Edits to a minibinder against a bacterial NUDIX hydrolase

The target is a NUDIX hydrolase from Galactobacillus timonensis.

Target sequence: MIESSCVYLIQDGKWLFLERNRKKNDLNHGYWIGIGGKKEAGETIRECALREVKEETGLEVKDLQFQGRVYFRQDAYREVISVYTASLWTGSVQQDPEGTLGWIREEDVMKLHLWPGDRIFLERMLKKDVPFFYHMVYDAQGQLVEVKELQAEGEL

Starting binder: MKKLTKEQREELALAADTLIKDFEKGIGEQFKNMDKETILRYAKAYLTTANNLLEAYMQTKDPSYYKKAIKLLEITRKTLKAAAKK

All structures, and all gains, losses and ties in binding, are computed estimates rather than measurements.

The first candidate is Q59K, at a third-helix glutamine with no steady target contact. The edit improves predicted binding and enters the working design. The lysine makes no steady contact either; the benefit may be indirect, as binder Glu11 and Ala45 now pack against target Tyr84 and Leu88, respectively.

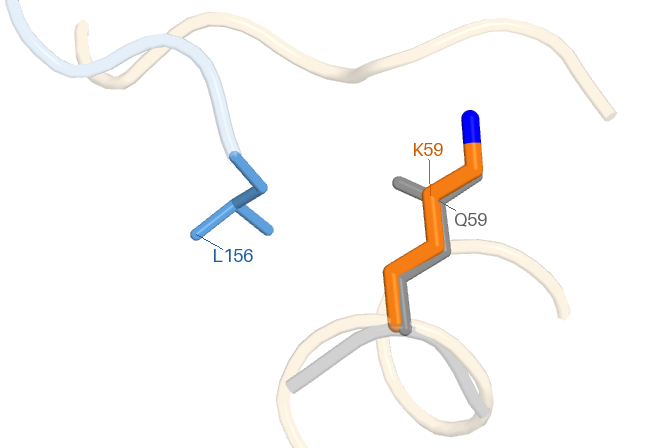
Q59K with target Leu156, the old side chain in gray, the new in orange and the target in blue. Throughout, dashed lines are the polar contacts of just the one model drawn; the discussion ignores those that don't recur across predictions.

K2D+K6S replaces binder Lys2, which grazes target residues 129 to 131, and Lys6, which grazes target Glu153. Predicted affinity holds steady, and the edits are dropped. Asp2 has no steady contact, while Ser6 forms a backbone hydrogen bond with that glutamate. Neither lysine seems essential.

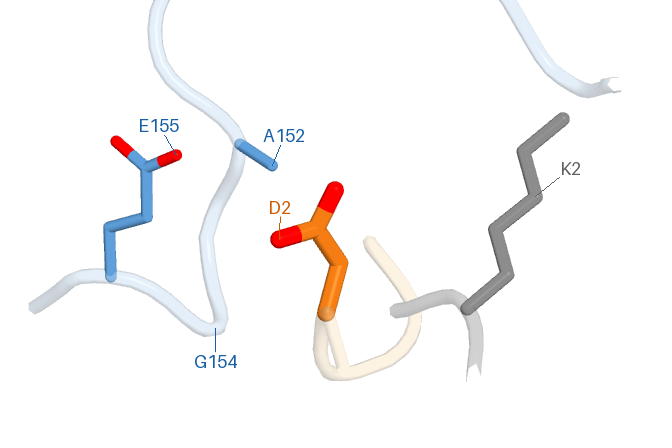
K2D with target Ala152, Gly154 and Glu155.

L19K changes a first-helix leucine that packs against target Lys62. This binder is predicted to engage the target far less tightly than the working design. No reliable pose emerges, perhaps because a hydrophobic contact gives way to two neighboring positive charges.

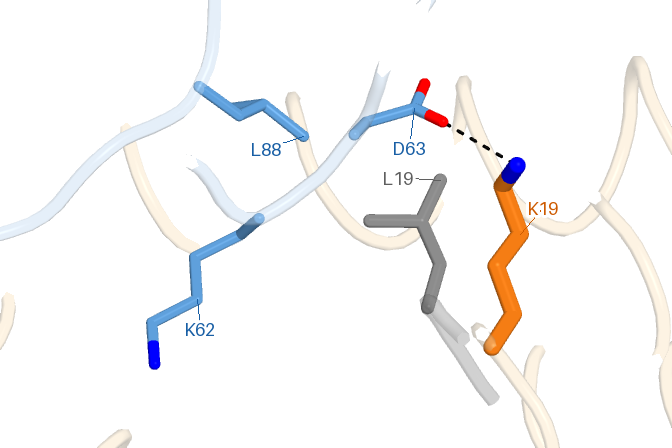
L19K with target Lys62, Asp63 and Leu88.

K2R+K59Q alters the lightly touching binder Lys2 and reverts the noncontacting Lys59. In a word, the prediction is worse. Arg2 forms salt bridges with target Asp129 and Glu149 and packs on Pro131, but lies near the like-charged Arg124. That repulsion or the undoing of Q59K could be responsible.

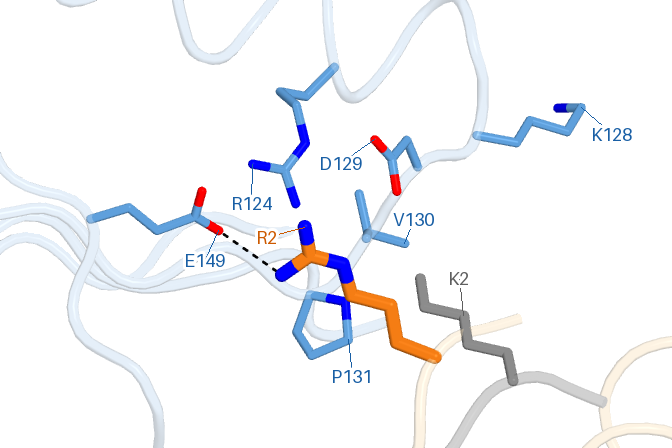
K2R with target Arg124, Asp129, Pro131 and Glu149.

K3Y replaces a binder loop lysine without steady target contact. The result is a decline in predicted binding. The tyrosine only brushes target Pro131, and the contacts leave the loss unexplained.

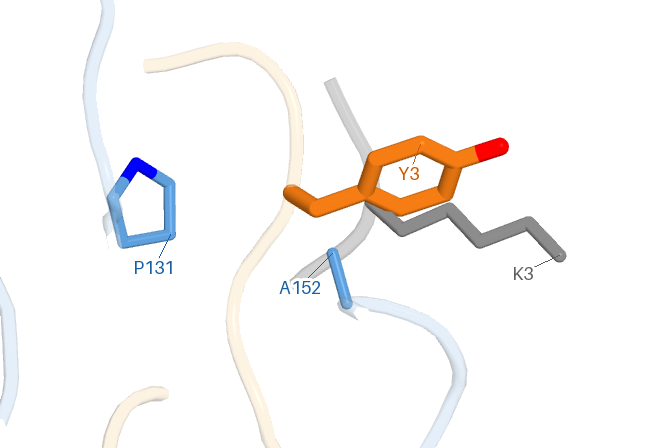
K3Y with target Pro131 and Ala152.

D22Q+R41K changes two salt-bridging binder residues: Asp22 pairs with target Lys62, and Arg41 pairs with target Asp12 while packing on Gln11. Computed affinity falls sharply. Gln22 still packs on target Lys62 and hydrogen-bonds to the Val61 backbone, while Lys41 lies against target Leu88. Both bridges are gone, and either edit could be costly.

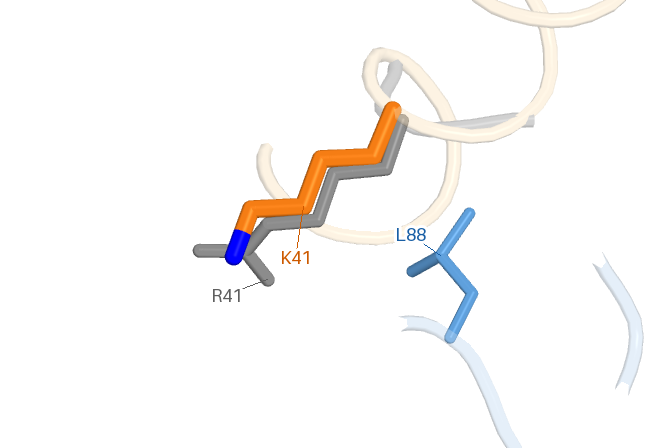
R41K with target Leu88.

K6Y+A15P replaces binder Lys6, which grazes target Glu153, and Ala15, which grazes target Arg46 and Leu64. The modelled binder holds about as tightly as the working design, which stays unchanged. Tyr6 has no steady contact, Pro15 packs on target Gln65, and the pose shifts. Gains and losses elsewhere may cancel.

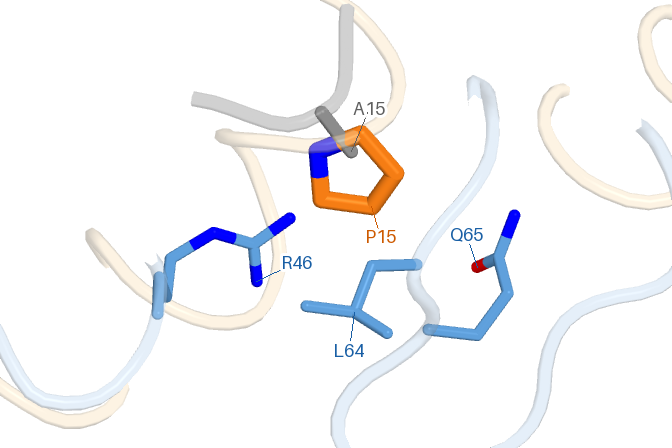
A15P with target Arg46, Leu64 and Gln65.

Q8A shortens a first-helix glutamine that packs on target Pro131. The predicted verdict is better, and the edit is kept. Ala8 packs on target Phe66, and binder Glu11 gains a salt bridge with target Arg69. A small, helix-favoring residue may let the helix settle more snugly.

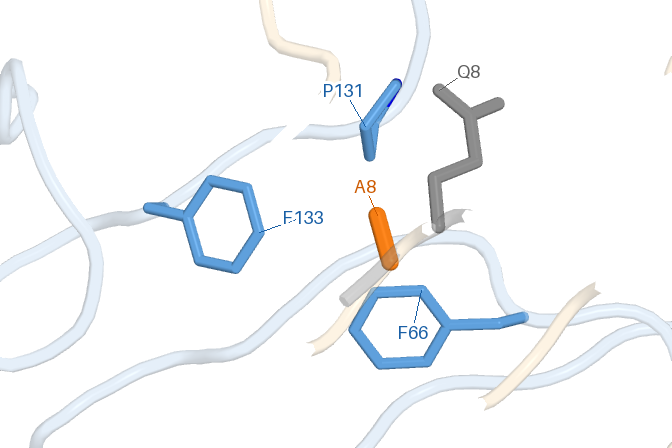
Q8A with target Phe66, Pro131 and Phe133.

D22N+K25N replaces binder Asp22, the partner of target Lys62, and Lys25, which has no steady contact. Predicted binding improves, and both edits are carried forward. Asn22 hydrogen-bonds to the backbone of target Lys62, binder Ile27 now packs on that lysine, and Asn25 stays clear. The salt bridge thus seems dispensable, although neither edit can be credited alone.

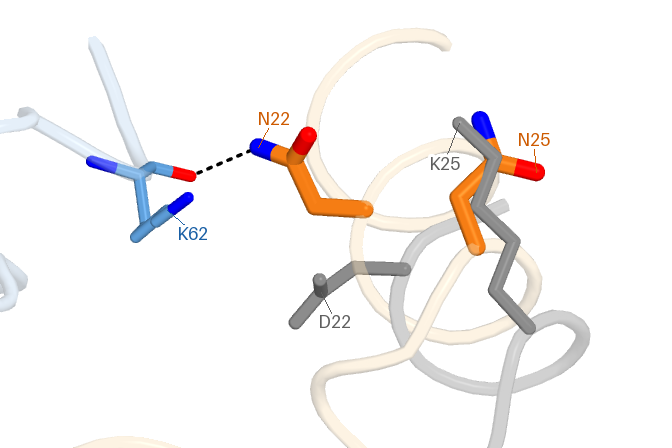
D22N+K25N with target Lys62.

L14A+T18E changes binder Leu14, which packs on target Arg46, and Thr18, which grazes target Arg46 and Lys62. Computed affinity rises, and the pair joins the working design. Ala14 still touches the arginine, Glu18 packs against it and forms a salt bridge, and binder Glu11 regains packing there. The alanine may make room for this charge pairing, but the edits are not tested separately.

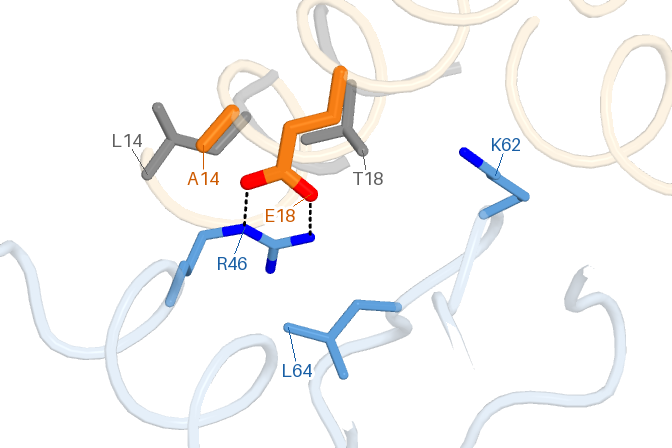
L14A+T18E with target Arg46, Lys62 and Leu64.

L4Q replaces a binder loop leucine that brushes target Glu155. The variant is expected to bind as tightly as the working design and is set aside. Gln4 packs on target Phe133 and Leu150, but contacts from a presumably mobile loop may count for little.

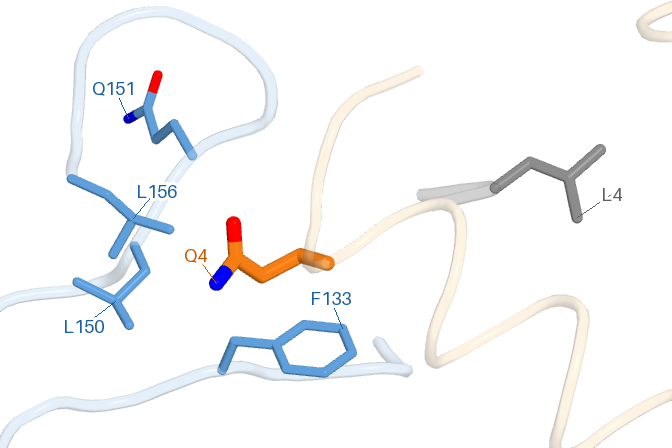
L4Q with target Phe133, Leu150, Gln151 and Leu156.

A15V+I27K alters binder Ala15, lightly touching target Arg46, Leu64 and Gln65, and Ile27, packed on target Lys62. The prediction is much worse. Val15 packs on target residues 63 to 65, Lys27 has no steady contact, and binder Glu7 loses its hold on target Tyr71 and Phe133. The branched valine may displace the helix, or the lysine may be repelled by target Lys62, as suspected for L19K.

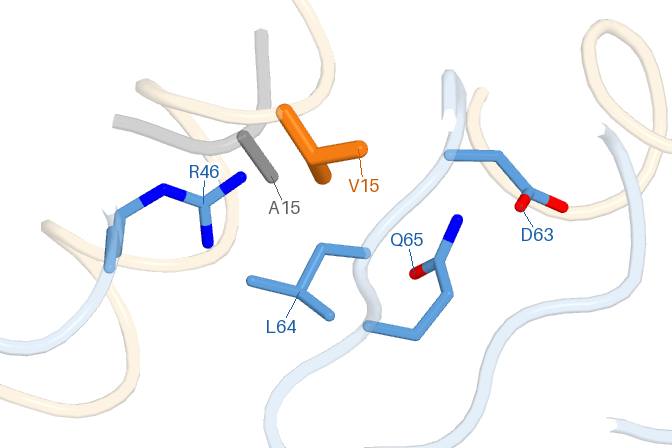
A15V with target Arg46, Asp63, Leu64 and Gln65.

A45K lengthens a third-helix alanine that grazes target Leu88. It brings no real shift in predicted binding and is not kept. Lys45 bridges to target Asp63 and packs on Gln65 and Leu88, but binder Glu11 and Glu18 stop packing on target Arg46, possibly offsetting the gain.

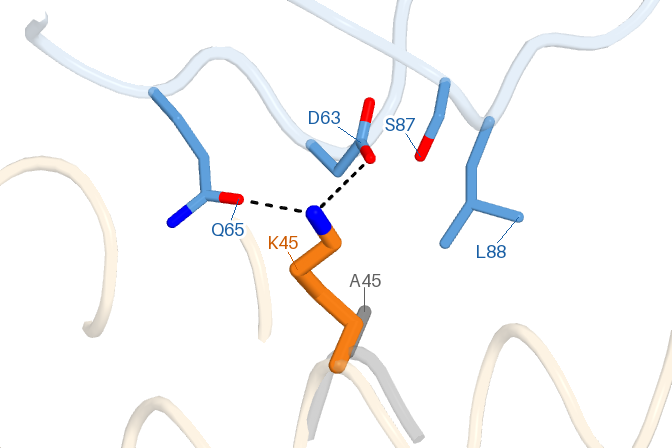
A45K with target Asp63, Gln65, Ser87 and Leu88.

T5G strips a binder loop threonine that brushes target Phe133 and Ala152. Modelled affinity is about level, so the working design stands. Gly5 only grazes target Glu155, suggesting that this position contributes little.

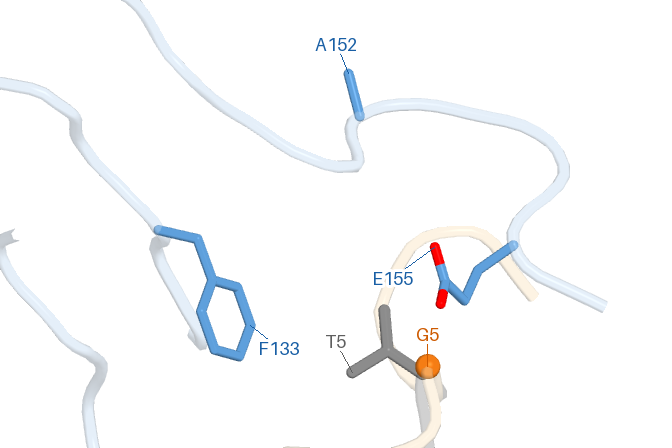
T5G with target Phe133, Ala152 and Glu155.

E18D+N22D shortens binder Glu18, which packs and pairs with target Arg46, and reverts Asn22, now lightly touching target Val61 and Lys62. This binder is predicted to engage less tightly than the working design. Asp18 keeps the salt bridge without the packing; Asp22 again bridges to target Lys62, but binder Ile27 loses contact there. Packing may matter at both sites beyond charge alone.

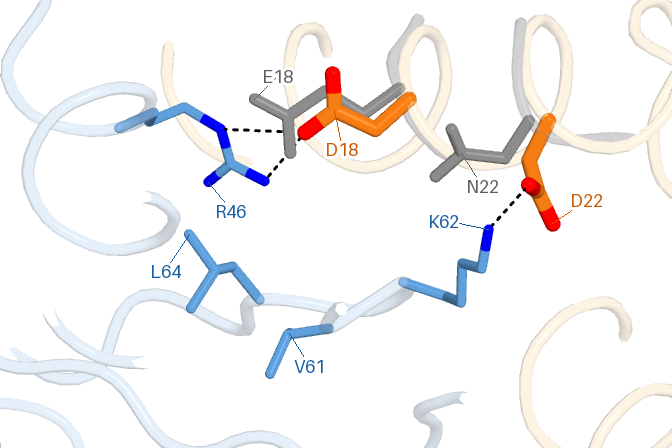
E18D+N22D with target Arg46, Val61, Lys62 and Leu64.

R9Q+A45G replaces binder Arg9, which has no steady contact, and Ala45, which grazes target Leu88. The computed outcome is far worse. Neither new residue makes steady contact, and binder Glu18 stops packing on target Arg46. Glycine may weaken the third helix, a risk lysine did not pose, though R9Q could also contribute.

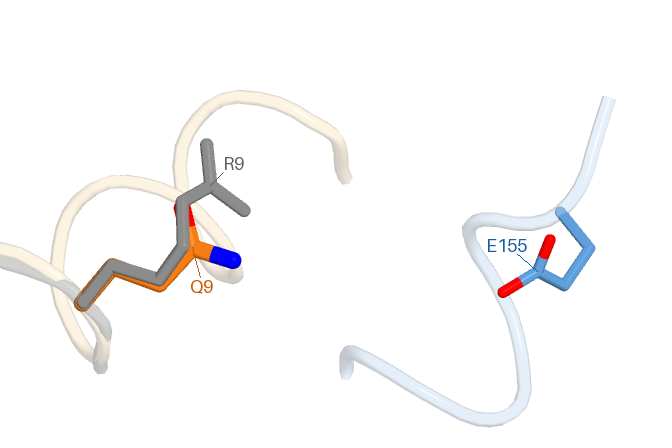
R9Q with target Glu155.

Y42L replaces a third-helix tyrosine that packs on target Lys62 and Leu88. Predicted binding drops steeply. Leu42 retains only the Leu88 contact, so the aromatic ring is probably needed to span both residues.

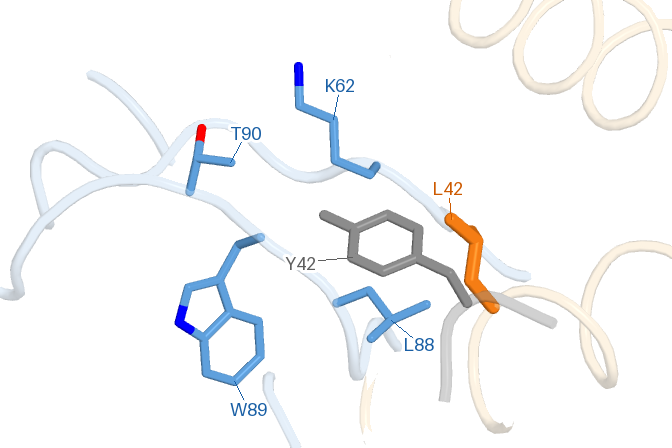
Y42L with target Lys62, Leu88, Trp89 and Thr90.

The best design overall carries Q8A+L14A+T18E+D22N+K25N+Q59K. It is predicted to bind far better than the starting binder, with a confidently modelled interface.

Final binder: MKKLTKEAREELAAAADELIKNFENGIGEQFKNMDKETILRYAKAYLTTANNLLEAYMKTKDPSYYKKAIKLLEITRKTLKAAAKK

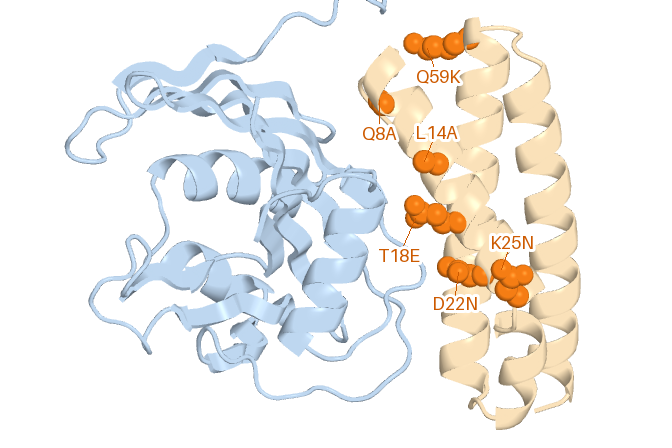
The final complex, with the target in pale blue, the binder in pale orange and the changed side chains as orange spheres.

The predictions favor an acidic first helix facing the target's arginines. Binder Glu7 pairs with target Arg69 and hydrogen-bonds to Tyr71; binder Glu11 pairs with target Arg46 and Arg69 and contacts Phe66 and Tyr84; binder Glu18 adds another bridge to target Arg46. Small alanines suit binder positions 8 and 14. Around target Lys62, Asp63 and Leu88, the models favor hydrophobic packing from binder Leu19, Ile27 and the aromatic Tyr42, with a neutral asparagine at 22. At the edges of the final model, binder Lys3, Arg41 and Lys59 pair with target Glu149, Asp12 and Glu155, respectively, which may explain the costs of K3Y and of the candidates containing R41K or K59Q.

The predictions argue against lysine at binder position 19 and leucine at 42. Less certainly, since they were tested only in pairs, they disfavor valine at 15, aspartate at 18, lysine at 27 and glycine at 45. Extra contacts from the binder's N-terminal loop bring no predicted gain.